# Changing a minibinder against an Ascarididae TPR protein

The target is a TPR_REGION domain-containing protein from Ascarididae, possibly a single domain of it.

Target sequence: MFLVLERKLTKAIREKNDRLTSDLYVELGEEYRRVGDIKRALDRYSNGVQFAEHIDAHENAAFAHRAIAEISVDPG

Starting binder sequence: SSEIERLADQLDPILDQMEELVEQLEEAQGSGGSPELAAELAELIESLSSSMDENSAALGRALVAEREEERERRRRRRSS

In silico complex, binder last:
Amino acid sequence: MFLVLERKLTKAIREKNDRLTSDLYVELGEEYRRVGDIKRALDRYSNGVQFAEHIDAHENAAFAHRAIAEISVDPG
Amino acid sequence: SSEIERLADQLDPILDQMEELVEQLEEAQGSGGSPELAAELAELIESLSSSMDENSAALGRALVAEREEERERRRRRRSS
């Protein structure tokens, strides 16, 4: 599962598909969070926030910010 | 950019190798498999996962830096 998403992310970055890249950062964050890999989840959400803000993908930035905040309040 | 391409080129073979090792691990864990081989494969996968994390982080930083430079150019143009 995660290897497929990691490869899709790399491909989206190569193809300069900014919307898909932003979506995949969030999706990876959610998958790592679901399985309890909080460190990787935070890493992917954080990259997602930074990237989404730079391409004005405000919905993804808001989603990732909320997810990070939820993890910070209840880490586990 | 050539930095993004270089980092993506480094990451792809890591992902290729991890996919192959996962297939081998599944076979080693199956009926008639080898627990010793499965343990070795799991260690290799974990090592490659660490390399994936490092390369993915570097790629993400390079990507954000490229977009930040573009955003700064737009901001300066609007301010002048």

All structures and binding effects here are computed, not measured.

## 1. D12N/L59H

Is the binder mutant D12N/L59H predicted to bind less well than the parent sequence?

Yes, weaker binding is predicted, so the parent sequence stays. In helix 1, N12 loses the aspartate's salt bridges to target R7 and R14. In helix 2, H59 keeps the leucine's contact with target I13, adds target F51 and hydrogen-bonds to target Y25. The binder also shifts, perhaps because a polar ring suits this hydrophobic patch poorly.

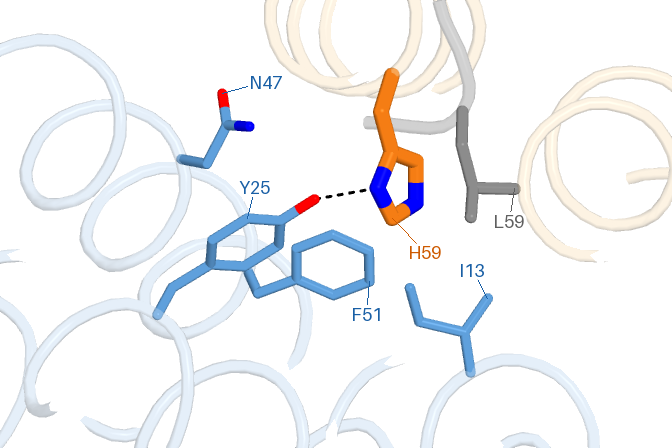
L59H beside target I13, Y25, N47 and F51, with the old side chain gray, the new one orange and target residues blue. These views use one predicted model apiece and draw its polar contacts as dashes; the text goes by what most predictions agree on, which may be fewer bonds.

## 2. L11Q/S49A

Is predicted binding diminished in the L11Q/S49A mutant?

No; it is predicted to be enhanced, and both changes join the parent sequence. Binder Q11 rests on target T10 as leucine did, and A49, like serine, only grazes target R40. These contacts do not explain the gain.

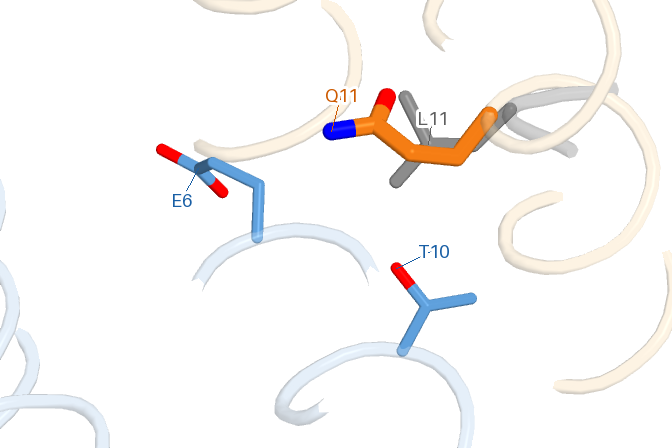
L11Q beside target E6 and T10.

## 3. L59D/R67Q

Should L59D/R67Q go into the affinity-maturation round?

No; it is predicted to undermine binding severely. Binder D59 all but loses the leucine's contact with target I13 and brings a charge near hydrophobic surface, which is probably costly. Binder Q67 trades a salt bridge to target D18 and packing against target F51 and I55 for contact with target H54. Neither change is tested alone.

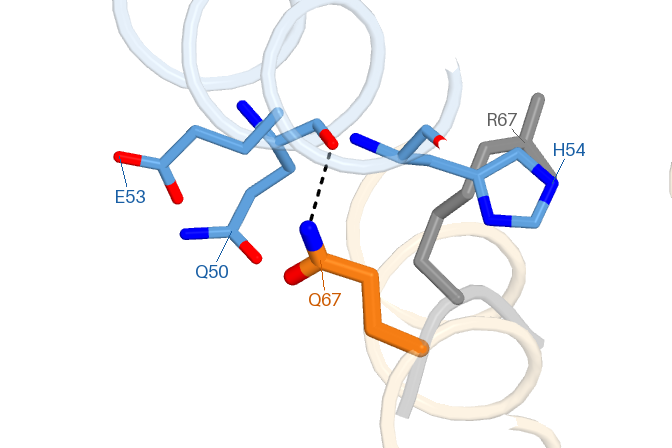
R67Q near target Q50, E53 and H54, with the old binder laid onto the new pose.

## 4. A49G/L63K

Is A49G/L63K expected to bind less well than the parent sequence?

Yes, weaker binding is expected. Binder K63 retains the leucine's contacts with target I13 and F51 and gains a salt bridge to target D18, but binder V64 and R67 lose some packing. Position 49 still skims target R40. A partly buried charge, or glycine loosening helix 2, could account for the loss.

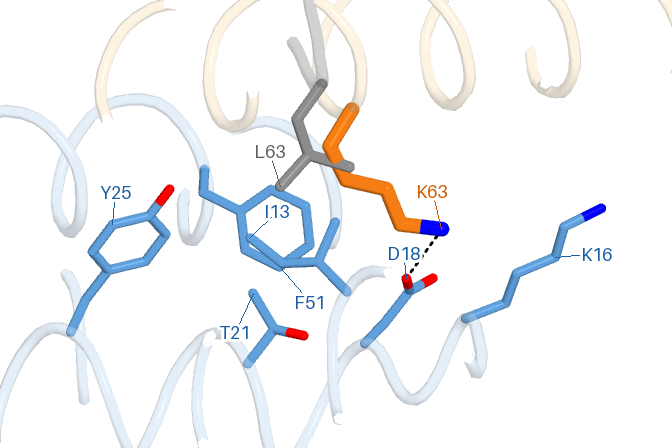
L63K among target I13, D18 and F51.

## 5. D12V/A57Q/G60A

Is modelled binding diminished in the D12V/A57Q/G60A mutant?

No; modelled binding is enhanced, and all three changes are carried forward. Binder V12 gives up the salt bridges to target R7 and R14, which thus appear dispensable. Positions 57 and 60 previously offered little contact; now Q57 hydrogen-bonds to target N47 and the A60 methyl packs against it. Alanine may also steady the helix, though credit belongs to the set.

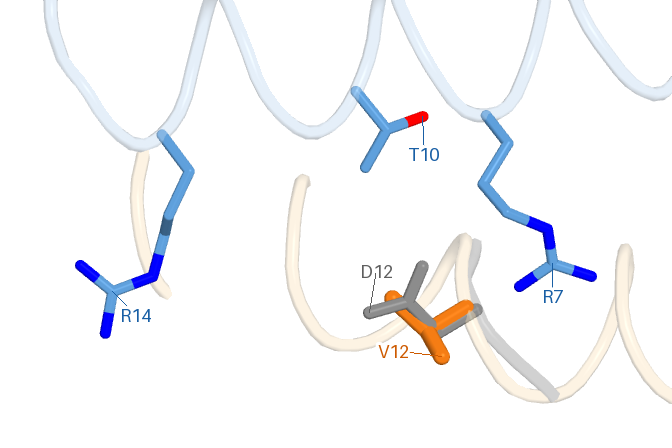
D12V beside target R7, T10 and R14.

## 6. S50N/M52N

Should S50N/M52N go into affinity maturation?

No; predicted binding is far weaker. In the parent sequence, M52 lies against target F2 and E6, while S50 hardly reaches target R40. The mutant cannot be placed reliably, so its contacts are unknown. Short, polar asparagine plausibly fails to replace methionine's packing.

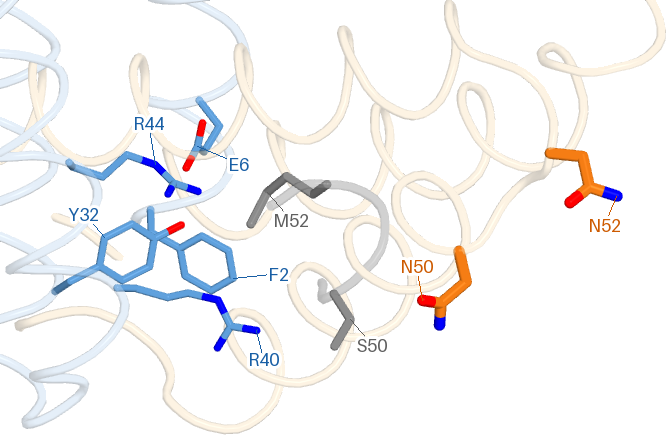
M52N and S50N near target F2, E6 and R40, with the mutant laid onto the parent's pose.

## 7. A8T/S50N

Is A8T/S50N predicted to bind less well than the parent sequence?

No, comparable binding is predicted, and neither change is kept. Binder A8 touched target R14; T8 also hydrogen-bonds to it and reaches target T10 and I13. Binder N50 hydrogen-bonds to target R40. The binder's E5 salt bridge and Q57 hydrogen bond disappear, possibly offsetting these gains. Tolerance of S50N here points to M52N as the problem in mutant 6.

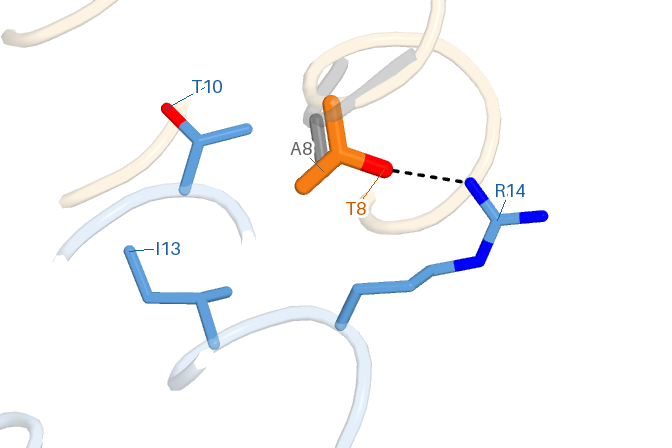
A8T beside target T10, I13 and R14.

## 8. E5R/A49L

Is computed binding diminished in the E5R/A49L mutant?

No, it is predicted to be about the same, so the parent sequence stands. Binder R5 still touches target R14, but like charges replace a salt bridge. The larger binder L49 reaches target F2 and R40. Its packing may balance that loss and those of the salt bridges from binder E46 and D53 to target R40 and R44, respectively.

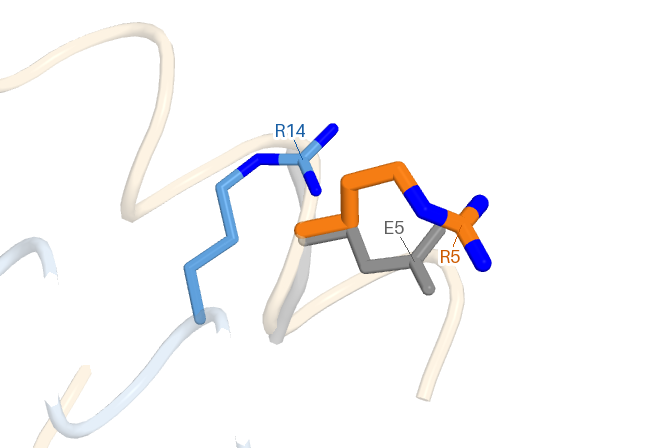
E5R beside target R14.

## 9. E5R/S31A

Should E5R/S31A go into the affinity-maturation round?

It is optional; predicted binding seems unaffected, and the pair is left out. Binder R5 again puts a positive charge by target R14, while loop position 31 makes no lasting contact either way. The E5 salt bridge therefore seems to contribute little.

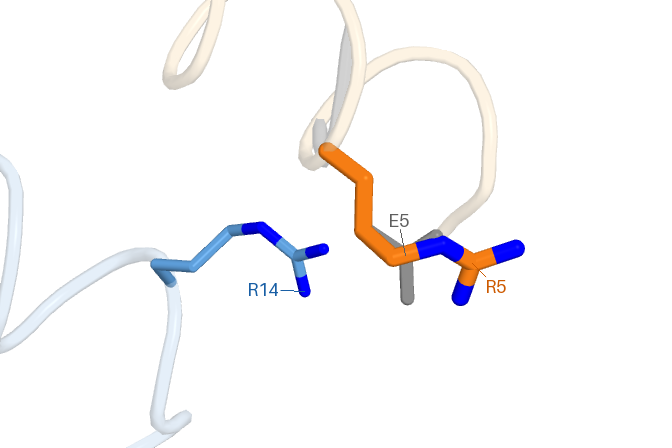
E5R next to target R14.

## 10. E5M/Q11M

Is E5M/Q11M expected to bind less well than the parent sequence?

No, similar binding is expected, and the parent sequence remains. Binder M5 lies against target R14 without the former salt bridge, and M11 takes over glutamine's contact with target T10. Long, flexible side chains seem to serve here whether polar or not.

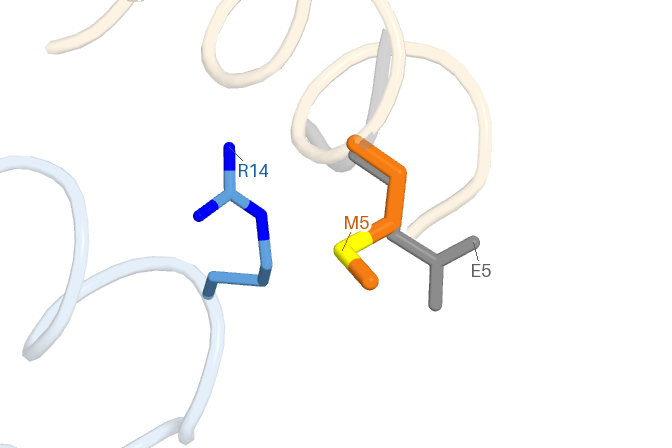
E5M beside target R14.

## 11. A49L/L59Y

Is predicted binding diminished in the A49L/L59Y mutant?

Yes, it is predicted to be greatly diminished. Binder L49 meets target F2 and R40 as in mutant 8, where it was tolerated, so suspicion falls on L59Y. Tyrosine still touches target I13, but binder E5 and Q11 lose hold of target R14 and T10. The bulky ring may nudge helix 1 away.

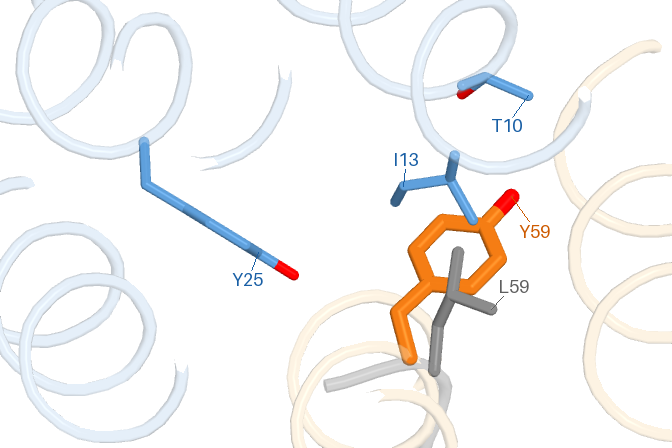
L59Y among target T10, I13 and Y25.

## 12. A8G/L63F

Should A8G/L63F go into affinity maturation?

No; it is expected to undermine binding. Binder G8 loses alanine's packing against target R14. Binder F63 keeps target I13 and F51 and extends to target K16 and T21, yet the wider contact brings no net benefit. Glycine may destabilize helix 1, or the ring may fit less well than leucine.

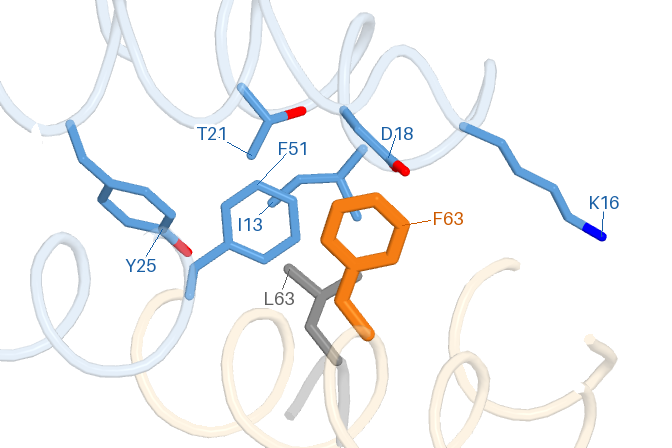
L63F among target I13, K16, T21 and F51.

## 13. M52S/R78G

Is M52S/R78G predicted to bind less well than the parent sequence?

Yes, much weaker binding is predicted, and no dependable bound arrangement emerges. Binder R78 had no stable target contact, whereas M52 covered target F2 and E6. As in mutant 6, replacing methionine with a small polar residue is the likelier cause.

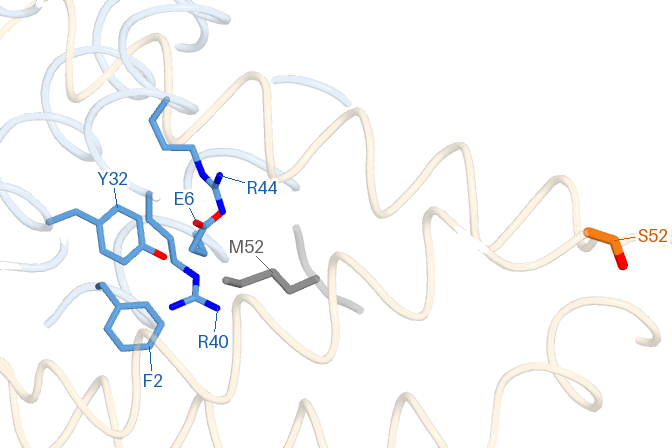
M52S near target F2, E6 and Y32, with the mutant laid onto the parent's pose.

## 14. D9Q/R67E/E68L

Is modelled binding diminished in the D9Q/R67E/E68L mutant?

No, computed binding is about level, and the changes are not adopted. Binder Q9 touches target R14 without aspartate's salt bridge. Binder E67 faces target D18 with a like rather than opposite charge, and L68 keeps packing against target H54 but loses the hydrogen bond. These polar links appear expendable, which implicates L59D in mutant 3.

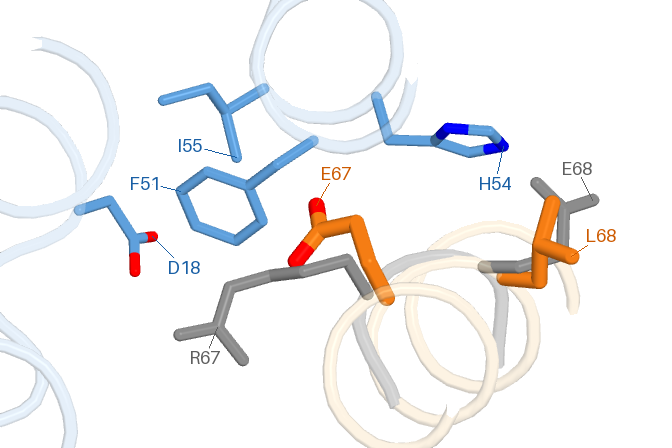
R67E and E68L near target D18, F51, H54 and I55.

## 15. S56A/R71K/S79N

Should S56A/R71K/S79N go into the affinity-maturation round?

It is optional; modelled binding seems unaffected, and the parent sequence is retained. Binder K71 preserves arginine's hydrogen bond to the target H54 backbone but drops the salt bridge to target D56, apparently at little cost. Binder position 56 stays marginal, and 79 makes no steady contact.

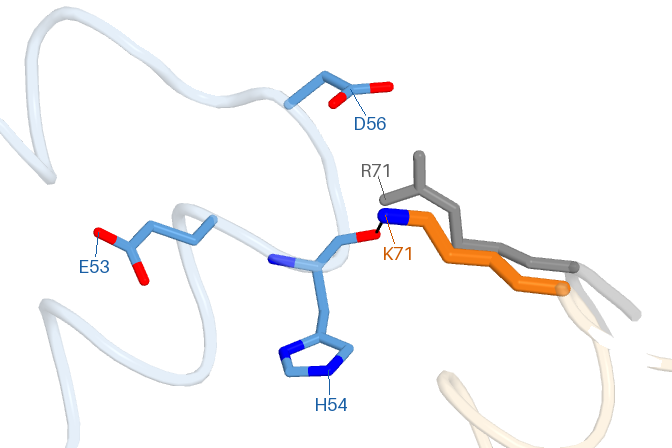
R71K beside target E53, H54 and D56.

## 16. Q57H/V64Y

Is Q57H/V64Y expected to bind less well than the parent sequence?

Yes, weaker binding is expected. Binder position 57 switches its hydrogen bond from target N47 to target D43, while Y64 sits on target Q50 and H54 as valine did. Several tolerated mutants also lose the N47 bond, so tyrosine's bulk or histidine's fit may matter more; the contacts leave this unsettled.

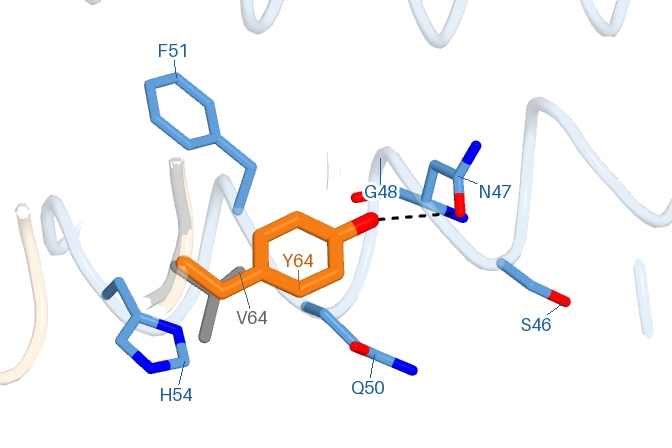
V64Y near target Q50, F51 and H54.

## 17. I4F/E19D

Is computed binding diminished in the I4F/E19D mutant?

Yes, it is predicted to be diminished. Binder I4 only brushed target I13, whereas F4 lies against it and target K16. Binder D19 keeps the salt bridge to target R7 but, being shorter than glutamate, no longer reaches target L3. Length may matter here as well as charge, though I4F could also be responsible.

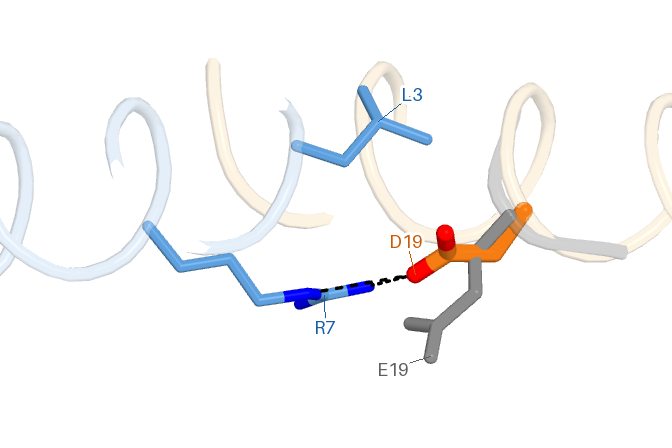
E19D beside target L3 and R7.

## 18. E5R/L15M/L63F

Should E5R/L15M/L63F go into affinity maturation?

No; predicted binding falls sharply. Binder M15 adds target L3 and T10 to leucine's contacts with target E6 and R7, but F63 loses target I13, retaining only target F51. Binder R5 again sits near target R14. Since E5R was tolerated before, one or both leucine replacements probably cause the drop.

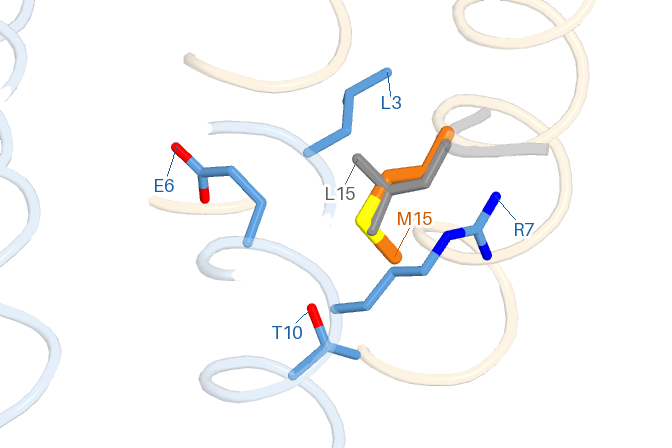
L15M among target L3, E6, R7 and T10.

## 19. A49R/A60Q/R71Q

Is A49R/A60Q/R71Q predicted to bind less well than the parent sequence?

Yes, weaker binding is predicted. Binder R49 gains contact with target F2 and a salt bridge to target D37, but sits against positively charged target R40. Binder Q60 adds hydrogen bonds to the target's Y25, Q50 and N47 backbone, while Q71 loses the salt bridge to target D56. Charge repulsion, or burying an amide where a methyl sat, may outweigh the new bonds.

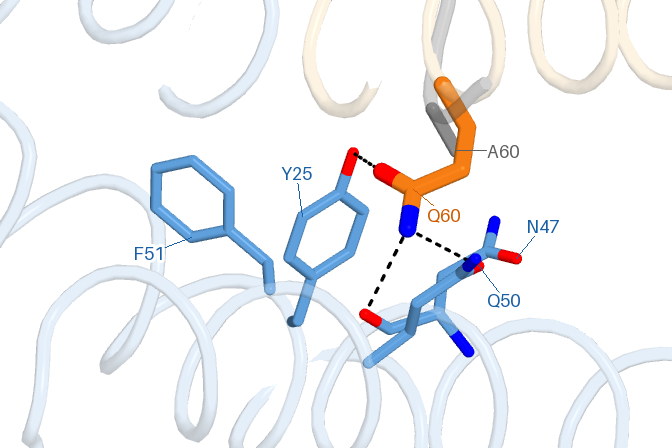
A60Q among target Y25, N47, Q50 and F51.

## What this target wants from a binder

The best design by predicted binding is mutant 5, which carries L11Q/D12V/S49A/A57Q/G60A relative to the start.

Final binder sequence: SSEIERLADQQVPILDQMEELVEQLEEAQGSGGSPELAAELAELIESLASSMDENSQALARALVAEREEERERRRRRRSS

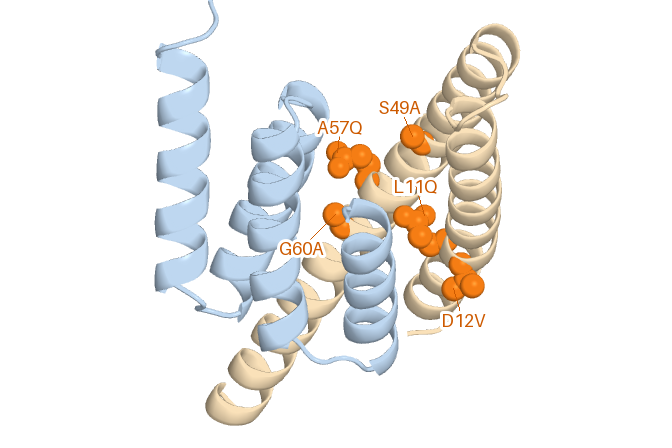
The whole final complex, with the target pale blue, the binder pale orange and side chains that differ from the start as orange spheres.

The predictions favor nonpolar side chains of moderate size at the heart of the interface: binder M52 on target F2 and E6, L59 on target I13, L63 on target I13 and F51, and probably L15 on target E6 and R7. They also favor Q11 with A49, and V12 together with Q57 and a small A60, the last two facing target N47. Because every mutant combines changes, these individual roles are inferences.

Acidic binder residues meet the target's arginines: D16 and E19 pair with target R7, and E46 and D53 with target R40. Charges at binder positions 5, 9, 67 and 68 appear negotiable.

The predictions disfavor mutants with small polar residues at binder position 52, charged or aromatic residues at 59 or 63, and, less clearly, new glycines in the helices, bulk at 60 or 64, or a shorter acid at 19. Extra contacts alone do not ensure better predicted binding.